Mutating an antibody Fv against an oxidative damage protection protein from Endozoicomonas

Target sequence: MTRMVHCVRLKKEAEGLMVPPLPGPKGQWVFENVSQEAWTEWQIHQTRLINEKHLNLMQPEARQYLTEQMDKYFKGEAVDAADGYVPETK

Starting heavy and light variable domains: VH: QVQLTESGPGLVAPSQSLSITCTVSGFSSPADADHWVRQPPGKGLEWLVVIDYDGDASYNSALKSRLSISKDNSKSQVFLKMNSLQTDDTAMYYCARLSALQYWGQGTTLTVSS VL: DIELTQSPATLSVTPGDSVSLSCRASQSVSFFLHWYQQKSHESPRLLIKYADTLMSGIPSRFSGSGSGTDFTLSINSVETEDFGMYFCQQSHDDVSTFGGGTKLEIK

The two are predicted to dock like this:
Amino acid sequence: MTRMVHCVRLKKEAEGLMVPPLPGPKGQWVFENVSQEAWTEWQIHQTRLINEKHLNLMQPEARQYLTEQMDKYFKGEAVDAADGYVPETK
Amino acid sequence: QVQLTESGPGLVAPSQSLSITCTVSGFSSPADADHWVRQPPGKGLEWLVVIDYDGDASYNSALKSRLSISKDNSKSQVFLKMNSLQTDDTAMYYCARLSALQYWGQGTTLTVSS
Amino acid sequence: DIELTQSPATLSVTPGDSVSLSCRASQSVSFFLHWYQQKSHESPRLLIKYADTLMSGIPSRFSGSGSGTDFTLSINSVETEDFGMYFCQQSHDDVSTFGGGTKLEIK
Repeated sequence: MTRMVHCVRLKKEAEGLMVPPLPGPKGQWVFENVSQEAWTEWQIHQTRLINEKHLNLMQPEARQYLTEQMDKYFKGEAVDAADGYVPETK
Repeated sequence: QVQLTESGPGLVAPSQSLSITCTVSGFSSPADADHWVRQPPGKGLEWLVVIDYDGDASYNSALKSRLSISKDNSKSQVFLKMNSLQTDDTAMYYCARLSALQYWGQGTTLTVSS
Repeated sequence: DIELTQSPATLSVTPGDSVSLSCRASQSVSFFLHWYQQKSHESPRLLIKYADTLMSGIPSRFSGSGSGTDFTLSINSVETEDFGMYFCQQSHDDVSTFGGGTKLEIK
């Protein structure tokens, strides 16, 4: 049985995650409100940010930065561009 | 459709321990988080603790030394224990479910009195 | 811990008035701010989740706004069933907190 959520990013019912992907309240929020598709898109963007900005995930500042970018992504706000990324403006 | 029911002792003497149980019924994901919240008579809401699906917990900072939470997913039950009760622990105790507390039980009253 | 300061503590209105309730956080909670209504002898009821998302079954006269540190619950044309306590809650940090509440009462 596929678990469905109302995805805040896609703004429709979509297949959700099986378990929270992060510990704590952020993970619970993602589990409740974010589809697998939207989470995968965020994971791709997050990986680009980590690699291109050389973020050290052992540093709390890097984790806080990524949390802020995640919040922006799922609220539909502009997120920071990764190096070499050129968003298409429409 | 999700229902939460608290059960507890009602009356407890000072210095003893509280044990209360929340039973979750209806459709619900076992990975949803569960919370305890209390409300002293005539006062506001005080968040106590959350437990997530893998048993990790975060506690109200002022009460952490006296609180513990556990769960039994096979029985859909969440357990709160509070040690060293005093009269100002007298309150209604609620369990609630999800990150934004969408589902609430009816509450169980605890009176701490000699 | 993050403190949530609700104001005013009491709001006296006549049915039909429109009102705004304030919740201010001691540090940013992004959009992880929720509003609850509690009537006498009842469990709290979630009205608004994540700053501005109206819960199913809650009348459209309720709305939420804000982000970061300043949040507002608005009620257009208060009805007699709306009198009671209103609480905000943040779920941004591992340790969650409630505001002290605003009592909405009949003038």

The site comprised target helix residues, including Gln28, Trp29, Phe31, Glu32, Asp71 and Lys75, and nearby loops. Initially, the heavy chain met Gln28, Phe31 and Glu32, while light-chain aromatic rings gathered around Trp29. All structures and binding effects described here were computed, and none is an experimental measurement.

Antibody residues are labelled heavy or light and numbered sequentially along each chain, rather than by an antibody convention; unlabelled residues belong to the target. Each design was built on, and compared with, the parent sequence, meaning the best one found up to that point.

Design 1 combined heavy L98N, heavy Q102E and light H92Y, and came out behind in the prediction. Heavy Leu98 had packed against Glu32, whereas the polar Asn only grazed Gln28, and the backbone hydrogen bond from heavy Ala33 to Gln28 disappeared. Light Tyr92 gained packing on Lys26 and Thr67, and heavy 102 made no lasting contact in either form. The heavy-chain losses may have outweighed the light-chain gain.

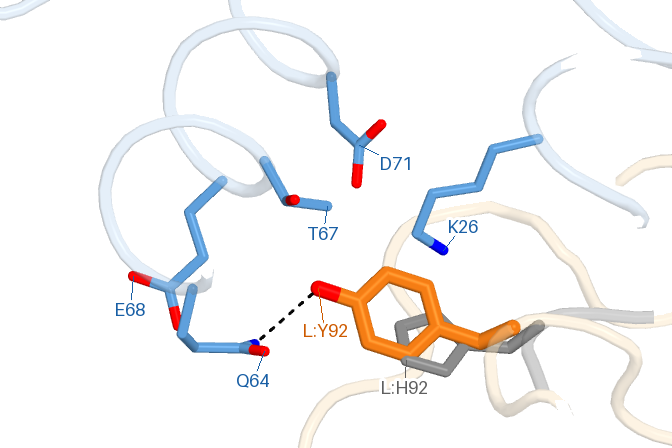
Light H92Y near target Lys26, Thr67 and Asp71, with the old side chain gray, the new one orange and target residues blue. Throughout, dashed lines are the polar contacts of just the one model drawn; some don't hold up in repeat predictions, and the text doesn't count them.

With light F31Y, F32L and D94F, design 2 underperformed badly in silico. The parent's light Phe31 lay against Trp29, Asp71 and Lys75, and light Phe32 against Lys26 and Trp29. Altering both rings may have disrupted this patch, but the variant could not be placed reliably on the target, so its contacts were unknown.

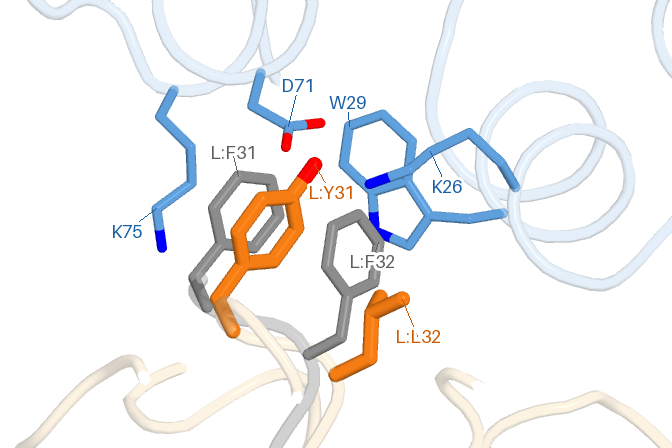
Light F31Y and F32L with target Lys26, Trp29, Asp71 and Lys75.

Computed binding went down in design 3, which carried light F32D, H92V and D94E. Light Asp32 gave up the ring's packing on Trp29 and only brushed Lys26. Light Val92 remained marginal, while the longer light Glu94 packed on Pro25. A small carboxylate is a poor substitute for a ring beside an indole, making F32D a plausible, though unisolated, cause.

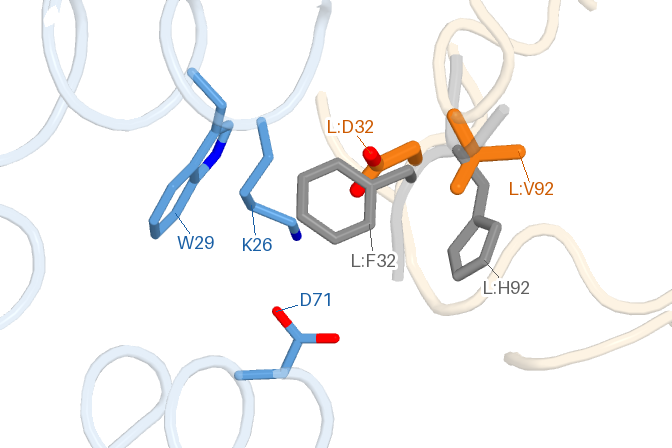
Light F32D and H92V with target Lys26, Trp29 and Asp71.

Light D93S, in design 4, was predicted to be neutral. Both Asp and Ser made only glancing contact with Pro25, suggesting that the charge mattered little at this edge. The parent was retained.

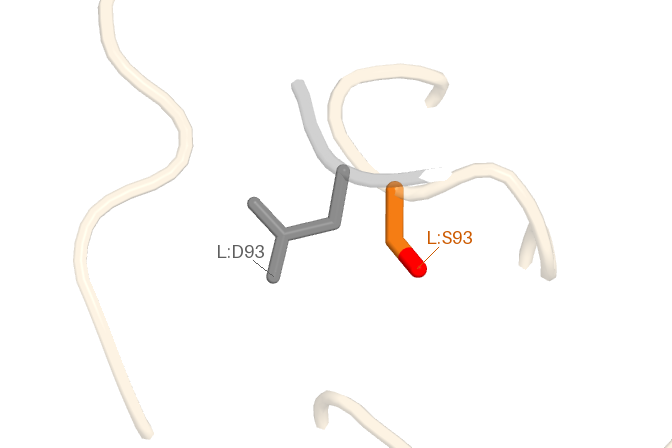
Light D93S, with no target residue near enough to be drawn.

Design 5 introduced heavy S99N, and the modelled interface deteriorated. Heavy Ser99 had hydrogen-bonded to Glu32 through both backbone and side chain. Asn kept the backbone bond but packed on Gln28, losing the side-chain bond. New hydrogen bonds from light Lys49 to Asn33 and light Tyr50 to Glu32 apparently did not compensate.

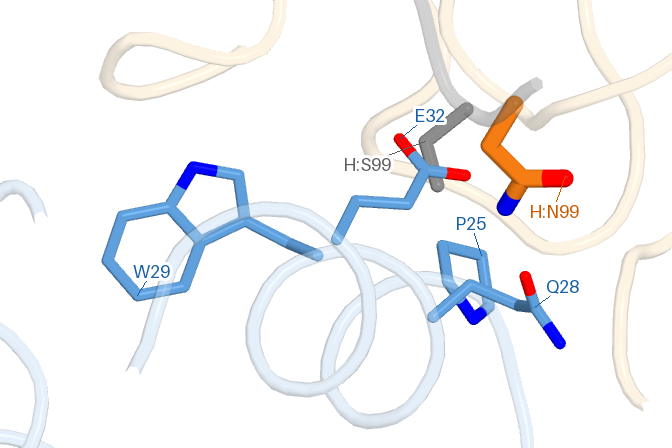
Heavy S99N with target Pro25, Gln28, Trp29 and Glu32.

Design 6, with light Y50L, came out ahead in the prediction. Light Tyr50 had rested on Trp29; Leu packed on Asn33 and formed a backbone hydrogen bond to Lys75. Nearby, light Asp52 gained a salt bridge with Lys75, and the framework residue light Lys49 hydrogen-bonded to Asn33. The smaller side chain probably let this loop settle closer, bringing existing polar groups within reach of partners. This design became the parent sequence.

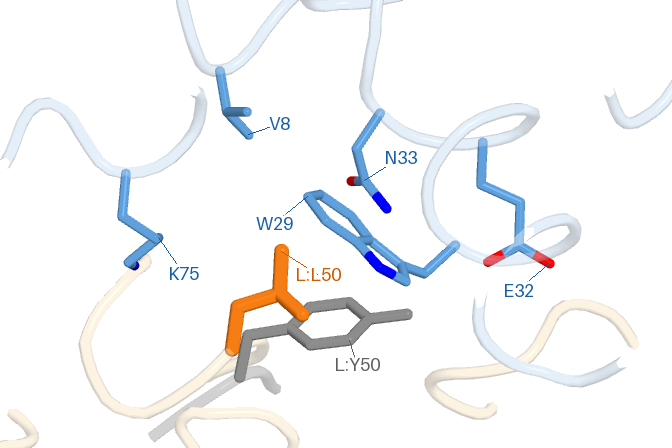
Light Y50L with target Trp29, Glu32, Asn33 and Lys75.

Heavy S29I, light F31P and light D94F together were predicted to be strongly deleterious in design 7, and no dependable binding arrangement emerged. Heavy Ser29 and light Asp94 had been peripheral, but light Phe31 had spanned Trp29, Asp71 and Lys75. Proline removes that ring and constrains the backbone, which made it a natural suspect. However, light D94F also occurred in the similarly unresolved design 2.

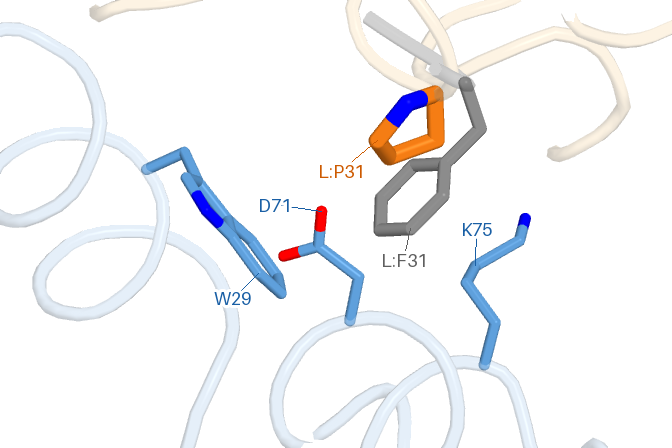
Light F31P, laid onto the parent's pose, with target Trp29, Asp71 and Lys75.

Design 8 brought together heavy D32Y, heavy L98F and light D94T, and outperformed the parent in silico. Heavy Asp32 had made only faint contacts and, in the starting model, lay near the like-charged Glu32. Tyr removed the charge, packed on Phe31 and Glu32, and hydrogen-bonded to Arg3, a good match for a ring tipped with a hydroxyl. Heavy Phe98 preserved the packing on Glu32, and light Thr94 settled against Pro25, although heavy Tyr53 lost its packing on Val19. The contacts changed most at heavy 32, but individual contributions were not separated. All three mutations joined light Y50L in the parent sequence.

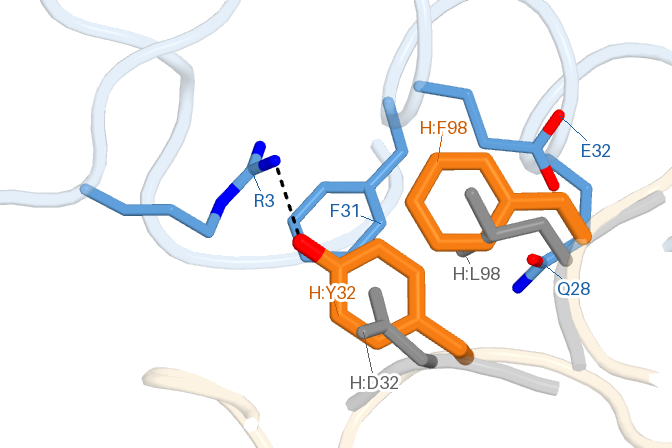
Heavy D32Y and L98F with target Arg3, Gln28, Phe31 and Glu32.

Light F32L, K49R and H92Y put design 9 behind in the prediction. Light Leu32 still reached Trp29 but lost the contact that Phe now made with Asp71, and light Leu50 lost the packing it had acquired on Trp29. Light Arg49 maintained the hydrogen bond to Asn33, and light Tyr92 hardly met Pro25. Thinner packing may explain the decline, despite a hydrogen bond gained between light Ser30 and Asp71.

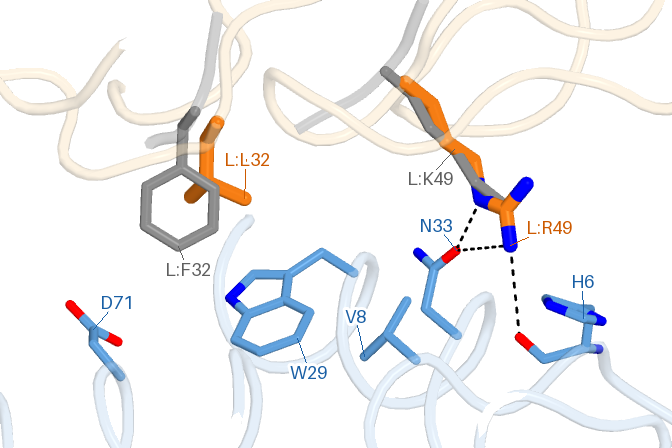
Light F32L and K49R with target Trp29, Asn33 and Asp71.

Computed binding fell sharply in design 10, which paired two reversions, heavy Y32D and light L50Y, with light S91A. Heavy Asp32 lost the Arg3 hydrogen bond and the packing on Phe31 and Glu32. Light Tyr50 lay on Trp29 without the backbone bond to Lys75, while light 91 stayed marginal. Heavy Ala31 also lost its packing on Pro20, and light Phe32 shifted from Asp71 to Lys26. The result was consistent with the value of heavy Tyr32 and light Leu50, without apportioning it.

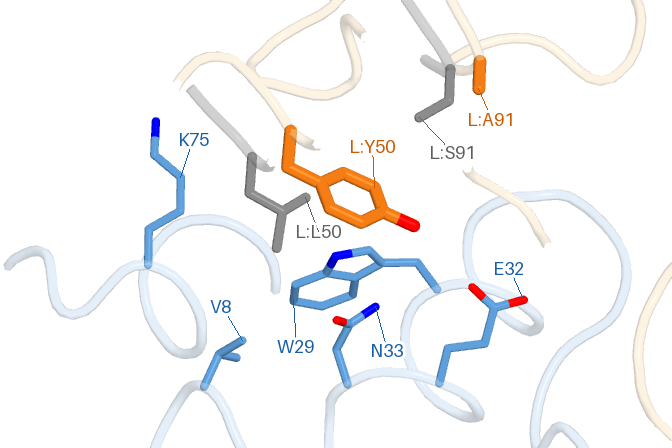
Light L50Y and S91A with target Trp29, Glu32, Asn33 and Lys75.

Design 11 contained heavy A31G, heavy Y32H and light F31Y, and its modelled interface deteriorated markedly. Heavy Gly31 kept the backbone bond to Gln28 but, lacking a methyl group, no longer packed on Pro20 and Phe31. The shorter heavy His32 merely skimmed Gln28, without Tyr's contacts. Light Tyr31 kept most of its packing and added a hydrogen bond to the Asp71 backbone, though it lost Glu77. The stripped heavy-chain loop seemed the likelier cause.

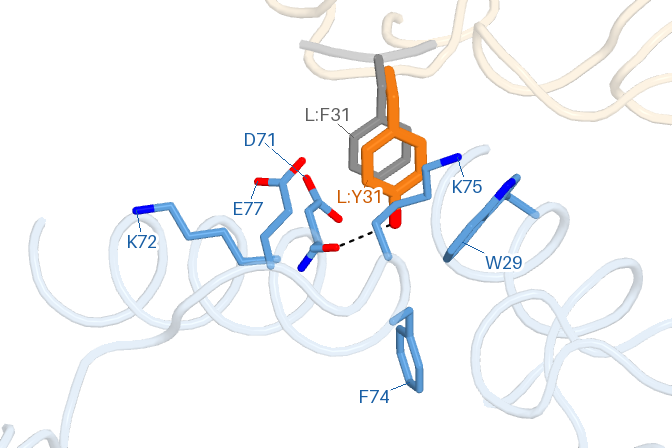
Light F31Y with target Trp29, Asp71, Lys75 and Glu77.

In design 12, heavy S99N was applied to the current parent and was predicted to be highly deleterious. Asn again traded the side-chain bond to Glu32 for packing on Gln28. This time heavy Tyr32 also lost its packing on Glu32, and light Leu50 its packing on Trp29, suggesting that the larger side chain disturbed its neighbours.

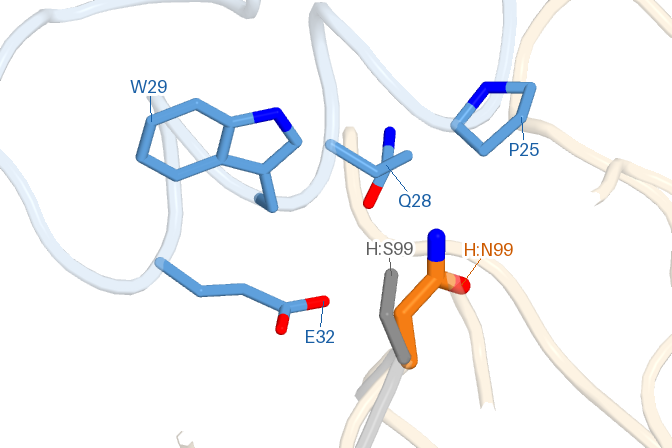
Heavy S99N with target Pro25, Gln28, Trp29 and Glu32.

Light F31I alone left design 13 far behind in the prediction. Ile still packed on Asp71 and Lys75 but reached neither Trp29 nor Glu77, and a hydrogen bond from light Ser30 to Asp71 did not make up the difference. Hydrophobicity alone was evidently insufficient; the position seemed to need the reach and flat face of a ring.

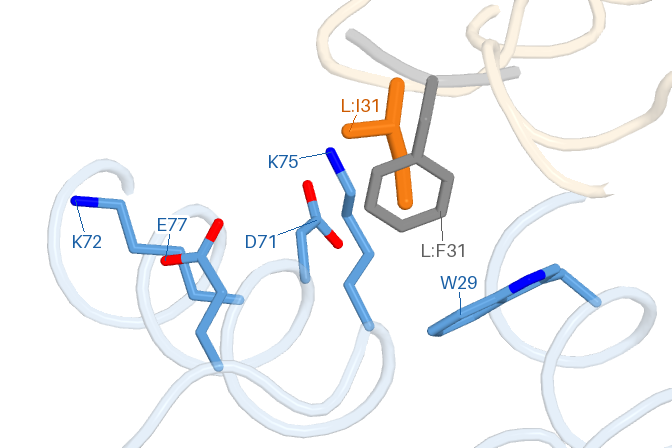
Light F31I with target Trp29, Asp71, Lys75 and Glu77.

Design 14, carrying light L50F, underperformed in silico. Like Tyr before it, Phe packed on Trp29 without the backbone bond to Lys75. Light Phe32 again moved from Asp71 to Lys26 and heavy Ala31 left Pro20, while light Ser30 bonded to Asp71. Since Phe has no hydroxyl, ring bulk was probably the drawback of both aromatic residues here.

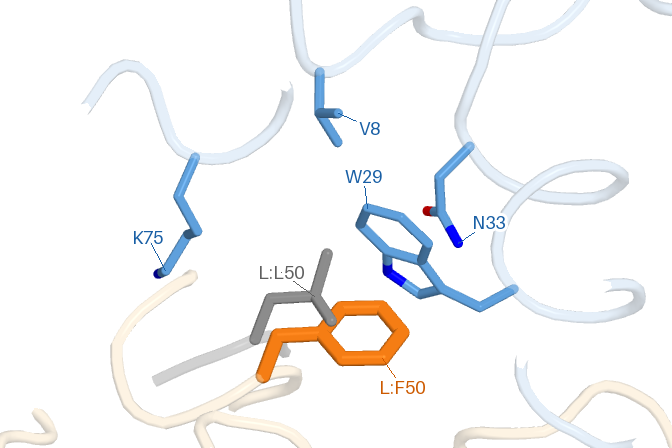
Light L50F with target Val8, Trp29, Asn33 and Lys75.

With heavy S99G, in design 15, computed binding went down. The backbone bond to Glu32 survived, and only the side-chain bond was lost. Both a smaller and a larger residue had thus forfeited that bond and scored below Ser, pointing to a well-placed hydroxyl.

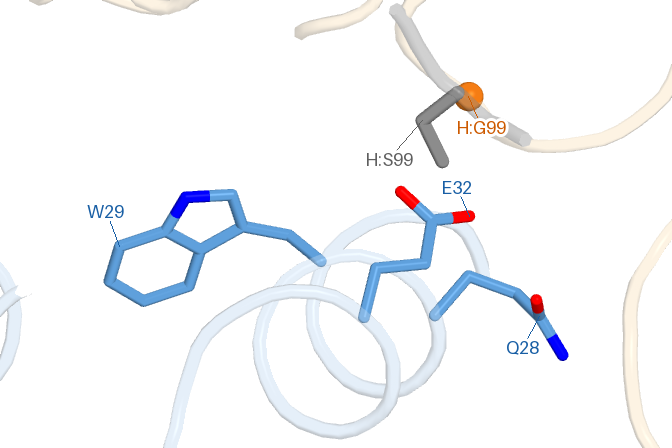
Heavy S99G with target Gln28, Trp29 and Glu32.

Design 16 combined heavy S29D, light S91K and light D93A, and came out far behind in the prediction, with no trustworthy placement on the target. All three original residues had only skirted the surface, heavy Ser29 near Arg3, Met18 and Phe31, and the light pair near Pro25. A long, charged Lys may not have fitted at light 91, but the parent's contacts did not explain the outcome.

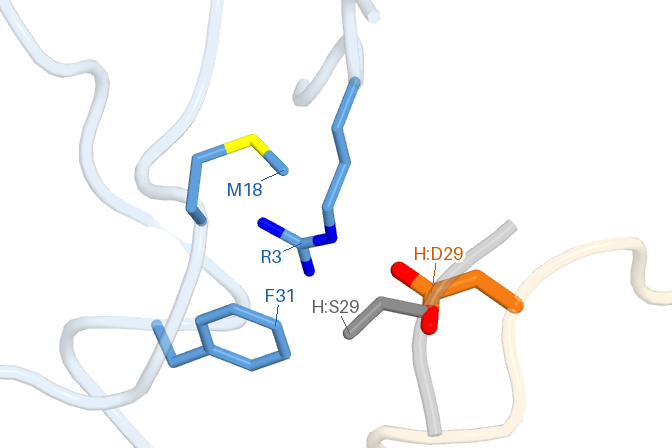
Heavy S29D with target Arg3, Met18 and Phe31.

The best sequence was therefore design 8, which carried heavy D32Y and L98F with light Y50L and D94T, and far outperformed the starting antibody in silico. Its interface was predicted with confidence.

Final sequence: VH: QVQLTESGPGLVAPSQSLSITCTVSGFSSPAYADHWVRQPPGKGLEWLVVIDYDGDASYNSALKSRLSISKDNSKSQVFLKMNSLQTDDTAMYYCARFSALQYWGQGTTLTVSS VL: DIELTQSPATLSVTPGDSVSLSCRASQSVSFFLHWYQQKSHESPRLLIKLADTLMSGIPSRFSGSGSGTDFTLSINSVETEDFGMYFCQQSHDTVSTFGGGTKLEIK

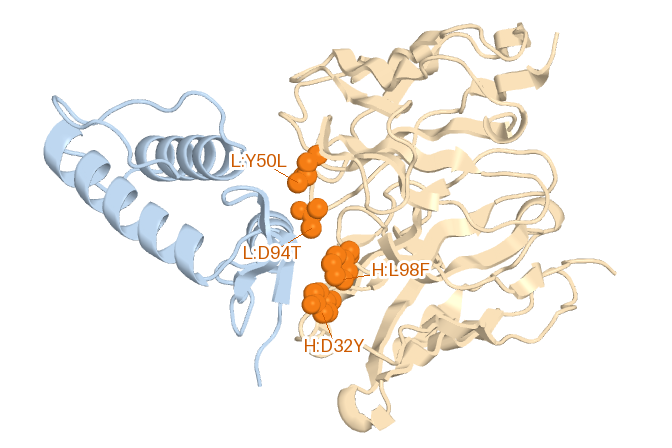
The whole final complex, with the target pale blue, the antibody pale orange and side chains that differ from the start as orange spheres.

On the heavy chain, the predictions favored surrounding target Glu32 with uncharged residues: Ser at 99 to hydrogen-bond to it, a hydrophobic residue such as Phe at 98, and Tyr at 32, which also reached Phe31 and Arg3. Heavy Ala31 and Ala33 held Gln28 through their backbones. On the light chain, they favored Phe at 31 and 32 against Trp29 and Asp71, and the more compact Leu at 50, alongside Lys49 bonding to Asn33 and Asp52 pairing with Lys75. Light Thr94 added packing on Pro25, while light 93 tolerated Ser.

The clearest changes to avoid, judging from single mutations, were Asn or Gly at heavy 99, Ile at light 31 and an aromatic ring at light 50. Combined mutations argued more tentatively against Asp or His at heavy 32, Gly at heavy 31, Asn at heavy 98, loss of the ring at light 32 and Phe at light 94.